Student: The target is a HicB family protein: MNTMTHKGYTARIEFDERDNIFVGRVLGLRVMISFHGETVAELHEAFAGAIEDFLSDCKEQGVKPEKPASGKLMLRVPPEVHGAALVAAQASGKSLNQWATEVIQRASRAY

The starting design is a 72-residue minibinder: SRRRRRRRRYIARIDGEDVRVRAVQPGGDDEDEEDEVAEFLVRRAEYPHGISDEELLRRVVEAGREEWRRER

In silico complex, binder last:
Amino acid sequence: MNTMTHKGYTARIEFDERDNIFVGRVLGLRVMISFHGETVAELHEAFAGAIEDFLSDCKEQGVKPEKPASGKLMLRVPPEVHGAALVAAQASGKSLNQWATEVIQRASRAY
Amino acid sequence: SRRRRRRRRYIARIDGEDVRVRAVQPGGDDEDEEDEVAEFLVRRAEYPHGISDEELLRRVVEAGREEWRRER
């Protein structure tokens, strides 16, 4: 998977044979942000421009921009799932946070 | 030039029953040309019933890229 990062935002890069260009799409947001480039340098420039466009658009609309992931995650899970995770973490000699990080990391790499 | 058109950028978001799309055409490399901005709305009703927000946004942006090709 080819990705690019700017100001904490991550974009997926794919080749589009119809236009013979690279297309970037920002991941992890509810808004769709897309940009194009023919070279790595153009892609980085377009990405930076797309993020600036996004921030300006948010300011114009009077809304706070969606932030890149902070590393903080709050979940609501069924009590039995929570309990099973606690047991699994302890049995592995890990804190719940350490155990959950590894699980999430493995699952995230599957996409 | 073709490089400027190929550097177009898109922002799309759900706005009620519509998708609001903002497209930016960057200015030229060798001139003091300002970026060109266009905004338009696409109706959710034009897409299959039950389509997810993510898929709707993806299709709307792709359609905007198709419009760019036809305008050449």
């Amino acid at each position: 998977m080819n990705t690019m990062t700017h100001k904490g935002y991550t974009a997926r890069i794919e080749f589009d044979e119809r236009d013979n260009i690279f297309v970037g799409r920002v991941l992890g947001l509810r808004v769709m942000i897309s940009f194009h480039g023919e070279t790595v340098a153009e892609l980085h420039e377009a990405f930076a421009g797309a993020i600036e466009d996004f921030l300006s658009d948010c300011k114009e609309q009077g809304v706070k921009p969606e932030k890149p992931a902070s590393g903080k995650l709050m979940l609501r899970v069924p009590p039995e799932v929570h309990g099973a995770a606690l047991v699994a973490a302890q049995a592995s000699g890990k804190s719940l946070n350490q155990w959950a990080t590894e699980v999430i990391q493995r699952a995230s790499r599957a996409y | 030039s073709r490089r400027r058109r190929r550097r177009r950028r898109y922002i799309a978001r759900i706005d009620g029953e519509d998708v609001r799309v903002r497209a930016v055409q960057p200015g030229g490399d060798d001139e003091d040309e300002e970026d060109e901005v266009a905004e338009f709305l696409v109706r959710r009703a034009e897409y299959p019933h039950g389509i997810s927000d993510e898929e709707l946004l993806r299709r709307v942006v792709e359609a905007g890229r198709e419009e760019w090709r036809r305008e050449r």

How does it sit?

Tutor: Every structure and outcome here is computed, not measured. The binder's first strand pairs with a target strand, Tyr10 and Ala12 making backbone hydrogen bonds to target Ser34 and Met32. From the binder's helix, Leu57 and Val61 rest on target Met32. Binder arginines form salt bridges with surrounding target residues, including Asp19, Asp53 and Asp57. This design is our first baseline.

Student: In the helix, binder Arg65 pairs with target Asp16 and Asp19 and touches His36, while binder Glu66 pairs with target Arg18. What do R65K and E66G do to the complex's predicted strength?

Tutor: Nothing notable, so the baseline stays. Lys65 touches target His36 and hydrogen-bonds to Ser34, and Gly66 makes no lasting contact. The lost salt bridges seem dispensable or compensated.

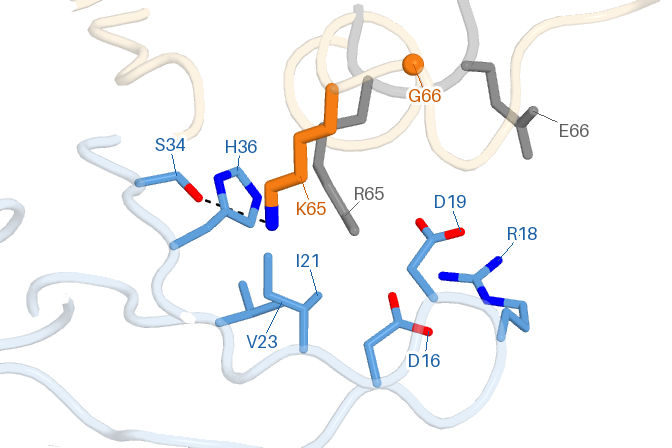
R65K and E66G near target Asp16, Arg18, Asp19 and His36, with old side chains gray, new ones orange and target residues blue. Dashes in these pictures mark polar contacts in a single prediction; the discussion ignores those that don't recur across predictions.

Student: Binder Arg8 grazes target Ser34 through His36, binder Ile11 meets target Asp53 and Phe54, and binder Val24 also meets Asp53. True or false: R8T, I11W and V24S strengthen predicted binding.

Tutor: False; it is predicted to weaken. The mutant cannot be placed reliably. Tryptophan may be too bulky there, but any of these swaps could be responsible.

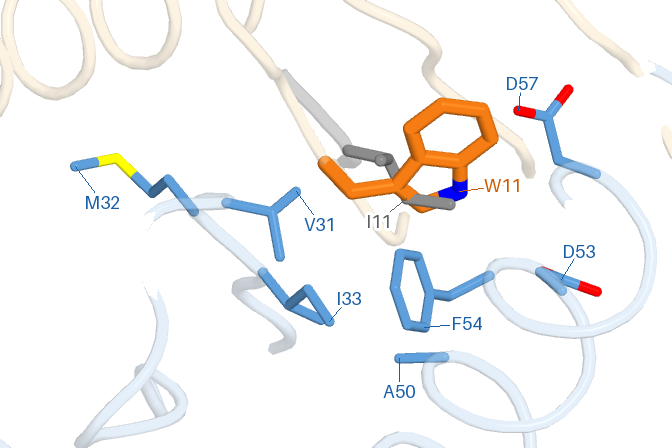
I11W near target Val31, Ile33, Asp53 and Phe54.

Student: Binder Leu57 lies against target Met32, and binder Glu66 pairs with target Arg18. Do L57F and E66N weaken or strengthen the modelled grip?

Tutor: The modelled grip weakens greatly, and the binder's position becomes uncertain. Glu66 was replaced earlier without apparent cost, so I suspect crowding by the phenylalanine ring, though it isn't isolated.

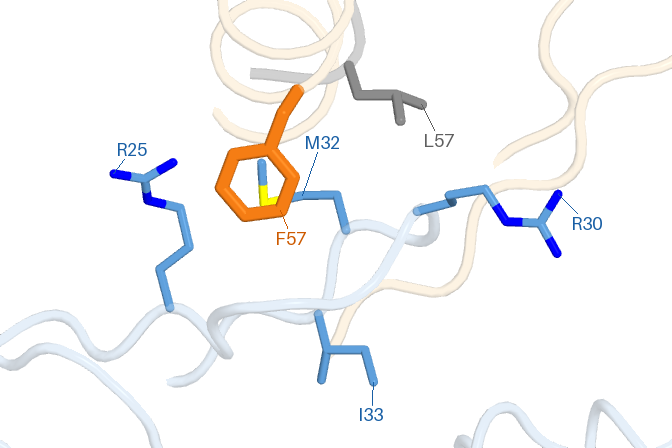
L57F, overlaid on the earlier design's pose, near target Arg25, Met32 and Ile33.

Student: Next come R8D, R9K and R20E. Binder Arg9 pairs with target Asp53 and lies along Ala46, Gly49 and Ala50. Binder Arg8 skims the target strand, and binder Arg20 skims target Gln61. Is this mutant expected to bind worse?

Tutor: Yes, far worse in the prediction, with no trustworthy arrangement. Trading arginines for acids plausibly suits this acidic target surface poorly.

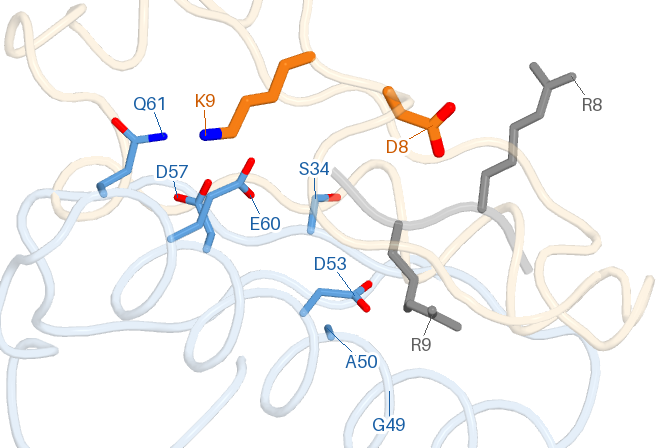
R9K and R8D, overlaid on the earlier design's pose, near target Ser34, Ala50 and Asp53.

Student: Binder Tyr10 and Ala12 pair with the target strand, the tyrosine also touching target Ser34 and His36. What do Y10F and A12V do to computed binding?

Tutor: Computed binding falls sharply, leaving no dependable structure. Both swaps keep the backbone's bonding groups, so the missing hydroxyl or valine's added bulk may be at fault.

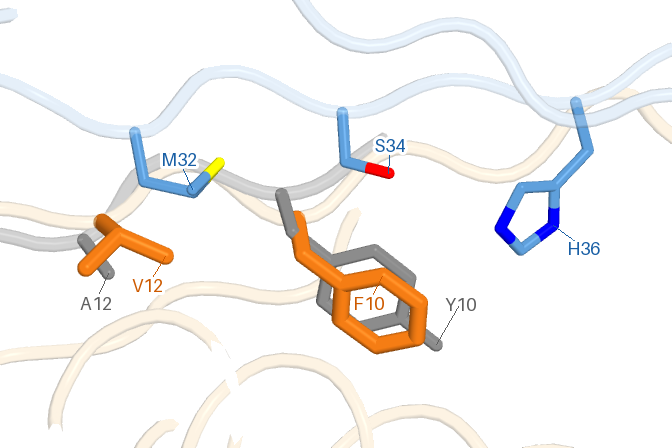
Y10F and A12V, overlaid on the earlier design's pose, beside target Met32, Ser34 and His36.

Student: Binder Ile11 touches target Asp53 and Phe54, binder Asp15 has no regular partner, and binder Arg58 brushes target Arg25 and Met32. True or false: I11L, D15E and R58E strengthen predicted binding.

Tutor: True, predicted binding improves, and this becomes the baseline. Leu11 nestles among target Val31, Ile33, Phe54 and Asp57. Binder Glu15 hydrogen-bonds to target Gln61, and binder Glu58 forms a salt bridge with target Arg25. Better hydrophobic fit and charge matching could both contribute.

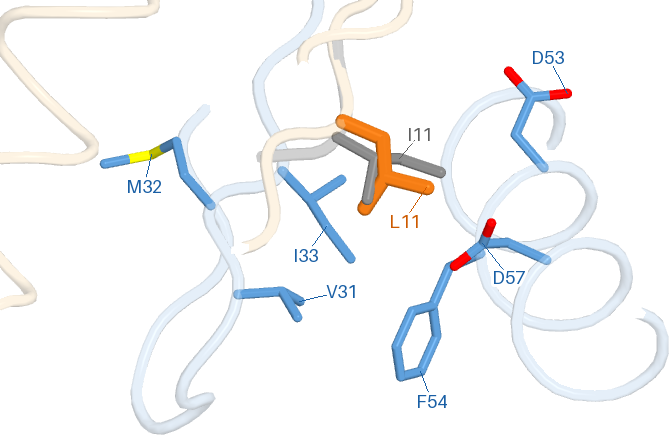
I11L among target Val31, Ile33, Phe54 and Asp57.

Student: Binder Leu11 now occupies that patch, binder Tyr10 meets target Ser34, and binder Tyr47 sits in a loop off the interface. Do Y10F, L11I and Y47F loosen or tighten the modelled hold?

Tutor: They loosen it in the model. Ile11 returns to target Asp53 and Phe54, losing Val31 and Ile33. Binder Phe10 keeps its backbone bond and leans on target His36. Isoleucine, branching nearer the backbone, may fill the patch less well, though the swaps act together.

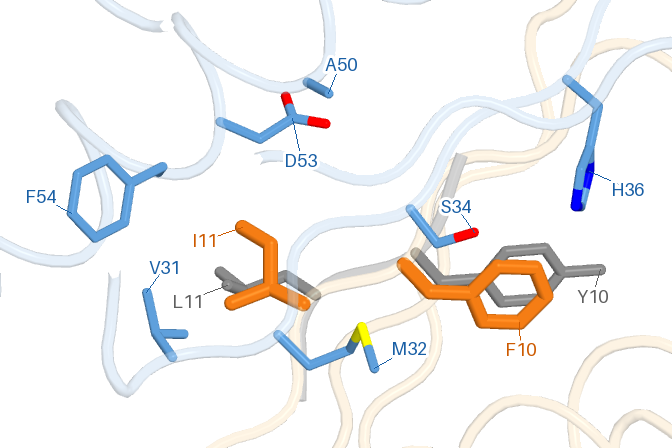
L11I and Y10F near target Val31, Ser34, His36 and Phe54.

Student: Binder Leu57 touches target Val31 and Met32, and binder Glu58 pairs with target Arg25. Is the L57Q, E58M mutant predicted to bind worse?

Tutor: Yes, the prediction is much worse, and its placement is unreliable. A polar glutamine probably suits those hydrophobic neighbors badly, although the charge at 58 disappears too.

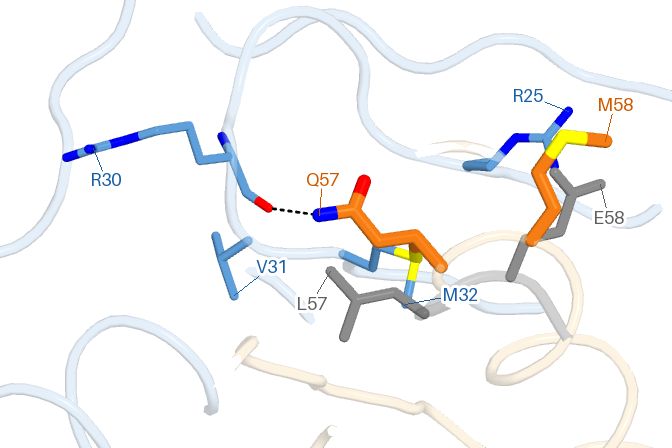
L57Q and E58M near target Arg25, Val31 and Met32.

Student: Binder Arg8 bonds to target His36 through the backbone, binder Glu55 has no lasting contact, and Glu58 has its salt bridge. What do R8Y, E55D and E58R do to expected affinity?

Tutor: Expected affinity drops a lot. Tyr8 keeps the backbone bond and rests against target His36, while binder Asp55 stays unengaged. Binder Arg58 touches target Met32 but loses the bridge to Arg25. Repulsion there may contribute, but the contacts don't explain so large a drop.

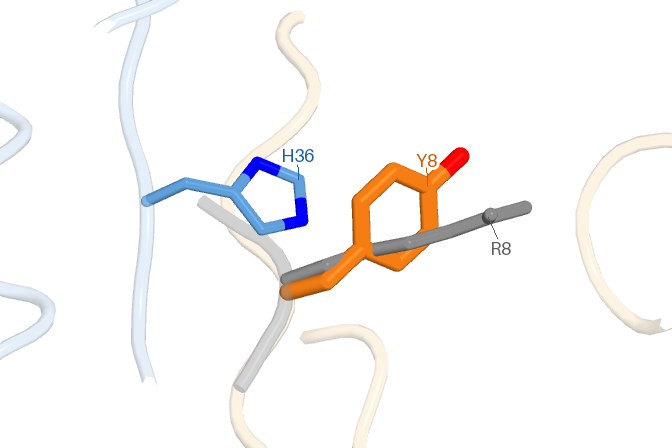
R8Y beside target His36.

Student: Binder Glu67, in the helix, has no consistent target partner. True or false: E67R strengthens predicted binding.

Tutor: False; predicted binding is essentially unchanged, and the swap isn't kept. Arg67 finds no partner either, presumably why reversing the charge matters little.

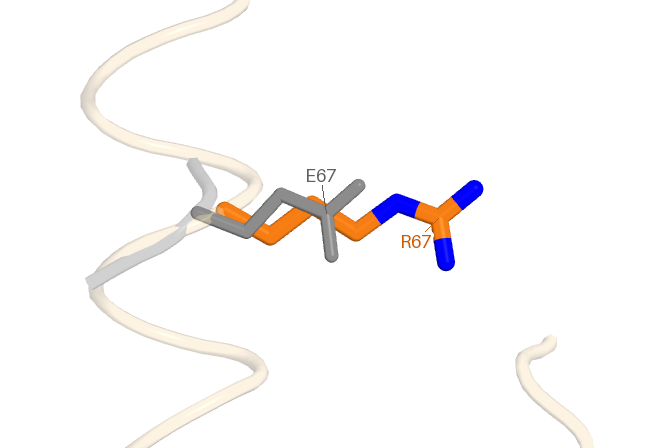
E67R, with no target residue close enough to draw.

Student: Binder Arg3 and His49 in loops, and Arg43 in the third strand, also lack stable target contacts. Do R3S, R43P and H49A weaken or strengthen the computed grip?

Tutor: Neither, the computed grip is about the same, so the baseline stands. The replacements remain off the interface, which may explain why even proline is tolerated.

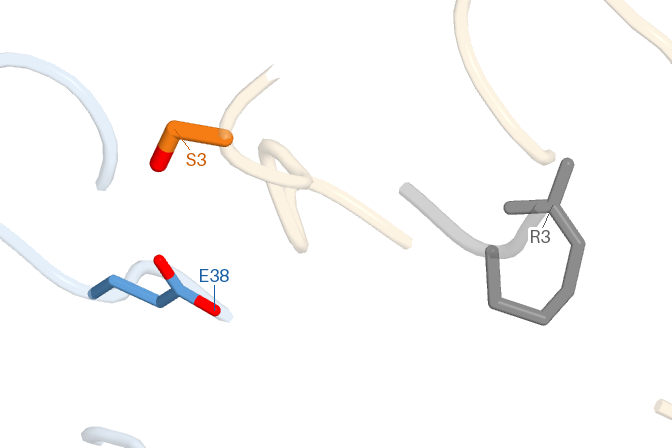
R3S near target Glu38, with the old binder overlaid on the new pose.

Student: L57Y alone replaces the leucine against target Val31 and Met32. Is it expected to bind worse?

Tutor: Yes, it is predicted to be far worse. Tyr57 reaches target Arg25, Met32 and Ile33 and hydrogen-bonds to Ser34. However, binder Glu66 and Arg69 lose their salt bridges to target Arg18 and Asp19. The larger ring may displace the helix, so extra local contacts needn't mean a better fit.

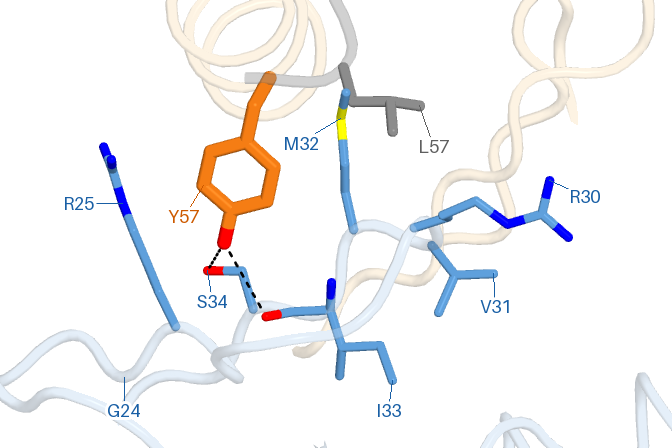
L57Y among target Arg25, Met32, Ile33 and Ser34.

Student: Binder Arg5, in the opening loop, pairs with target Asp19. What does R5N do to the complex's predicted strength?

Tutor: Very little, and it isn't carried forward. Asn5 only grazes target His36. An exposed salt bridge from a loop probably contributes little.

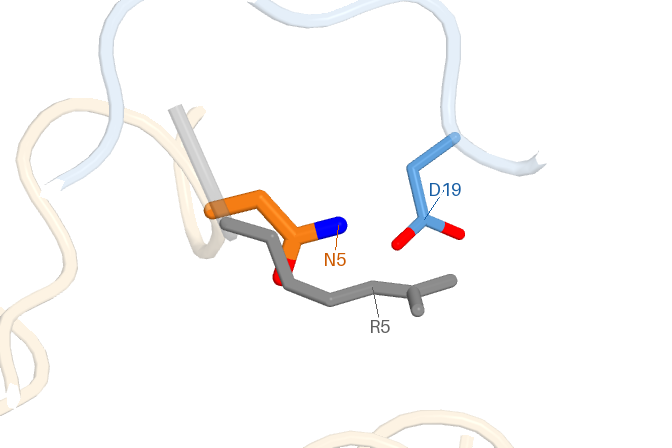
R5N near target Asp19.

Student: Binder Ala23, in the second strand, has no persistent target contact. True or false: A23T strengthens predicted binding.

Tutor: True, the prediction improves, giving a new baseline. Thr23 doesn't engage the target either. Elsewhere, binder Tyr10 gains a hydrogen bond to target His36, binder Arg9 shifts toward target Ala46, and binder Arg65 loses its bridge to target Asp16. Threonine favors strands and may steady the sheet, but the contacts offer no direct explanation.

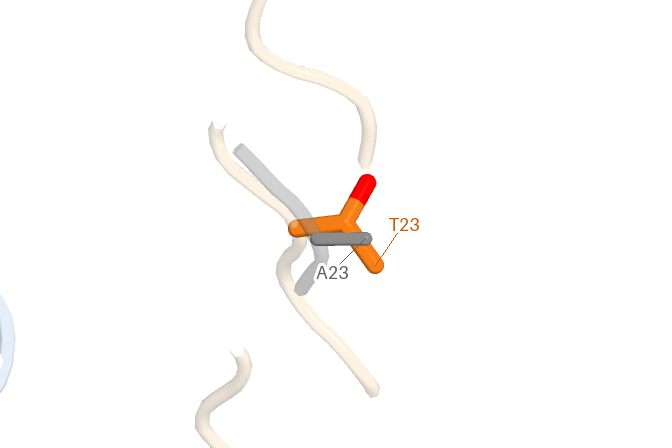
A23T, with no target residue near enough to show.

Student: Binder Tyr10 now has that hydrogen bond, and binder Trp68, in the helix, covers target Asp19, Ile21 and His36. Do Y10F and W68F weaken or strengthen the modelled grip?

Tutor: The modelled grip weakens. Phe10 keeps the strand pairing and touches target His36 but cannot hydrogen-bond through its side chain. Binder Phe68 falls out of regular contact. Either loss could matter.

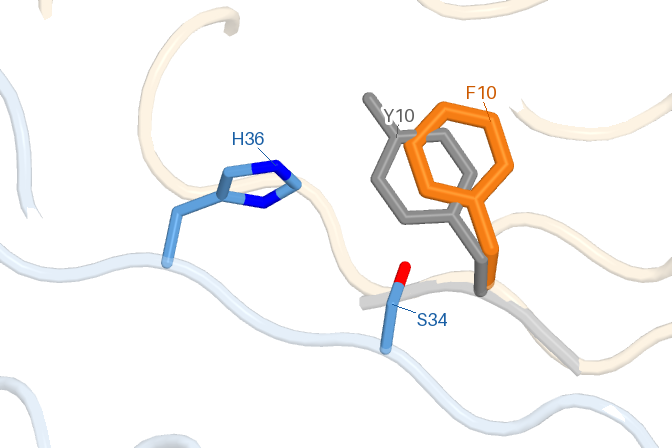
Y10F beside target Ser34 and His36.

Student: Binder Glu58 touches target Met32 and pairs with Arg25. Is the E58W mutant predicted to bind worse?

Tutor: No, about equally by prediction, so Glu58 stays. Trp58 lies against both target residues, and its broad ring may make up for the salt bridge.

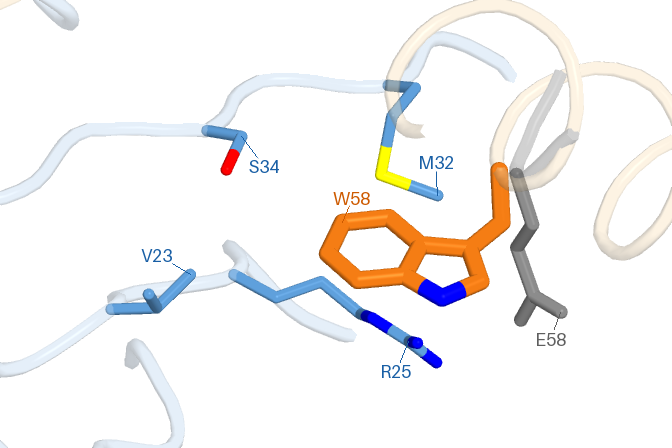
E58W near target Val23, Arg25, Met32 and Ser34.

Student: Binder Arg7, in the opening loop, touches target Glu42 and Ala46 and pairs with Glu45, while binder His49 has no target partner. What do R7S and H49A do to computed binding?

Tutor: Computed binding strengthens, and both join the baseline. Ser7 just brushes target His36 and Gly37, and binder Ala49 stays unengaged, so the contacts don't explain the gain. H49A appeared in a neutral mutant earlier, which hints at R7S without isolating it.

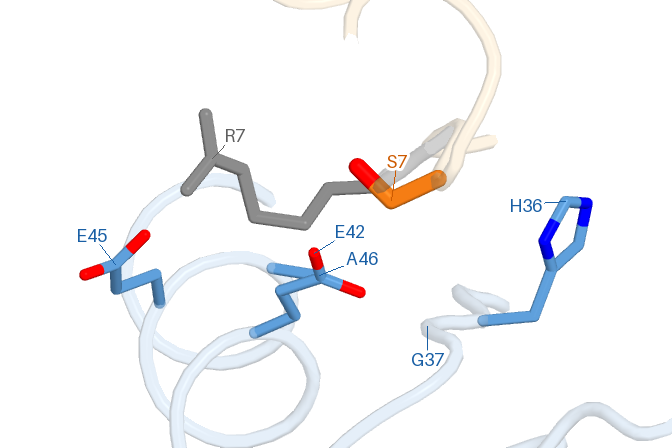
R7S near target His36, Gly37, Glu42 and Glu45.

Student: Which design is best overall?

Tutor: The one carrying R7S, I11L, D15E, A23T, H49A and R58E. It is predicted to bind far better than the start, with a confidently modelled interface: SRRRRRSRRYLARIEGEDVRVRTVQPGGDDEDEEDEVAEFLVRRAEYPAGISDEELLERVVEAGREEWRRER

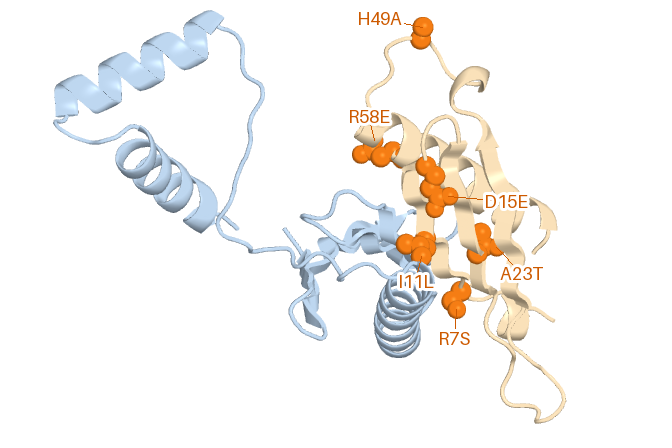
The whole final complex, with the target pale blue, the binder pale orange and side chains that differ from the start as orange spheres.

Student: So what does this target want from a binder?

Tutor: The predictions favor a strand whose positions 8, 10 and 12 pair with the backbone of target His36, Ser34 and Met32. They lean toward binder Tyr10, which can hydrogen-bond to target His36, and binder Leu11 against target Val31 and Phe54, though neither position was changed alone. Binder arginines at 9, 13, 20 and 22 complement the target's acidic helix.

On the binder's helix, the clearest preference is Leu57 against target Met32. Glutamate or tryptophan at 58 suits target Arg25, and binder Trp68 reaches a patch that phenylalanine misses. Some peripheral salt bridges look expendable. The predictions argue against aromatic or polar residues at 57 and, more tentatively because those swaps came in groups, against extra bulk at 11 or 12, phenylalanine at 10, arginine at 58 and acids at 8 or 20.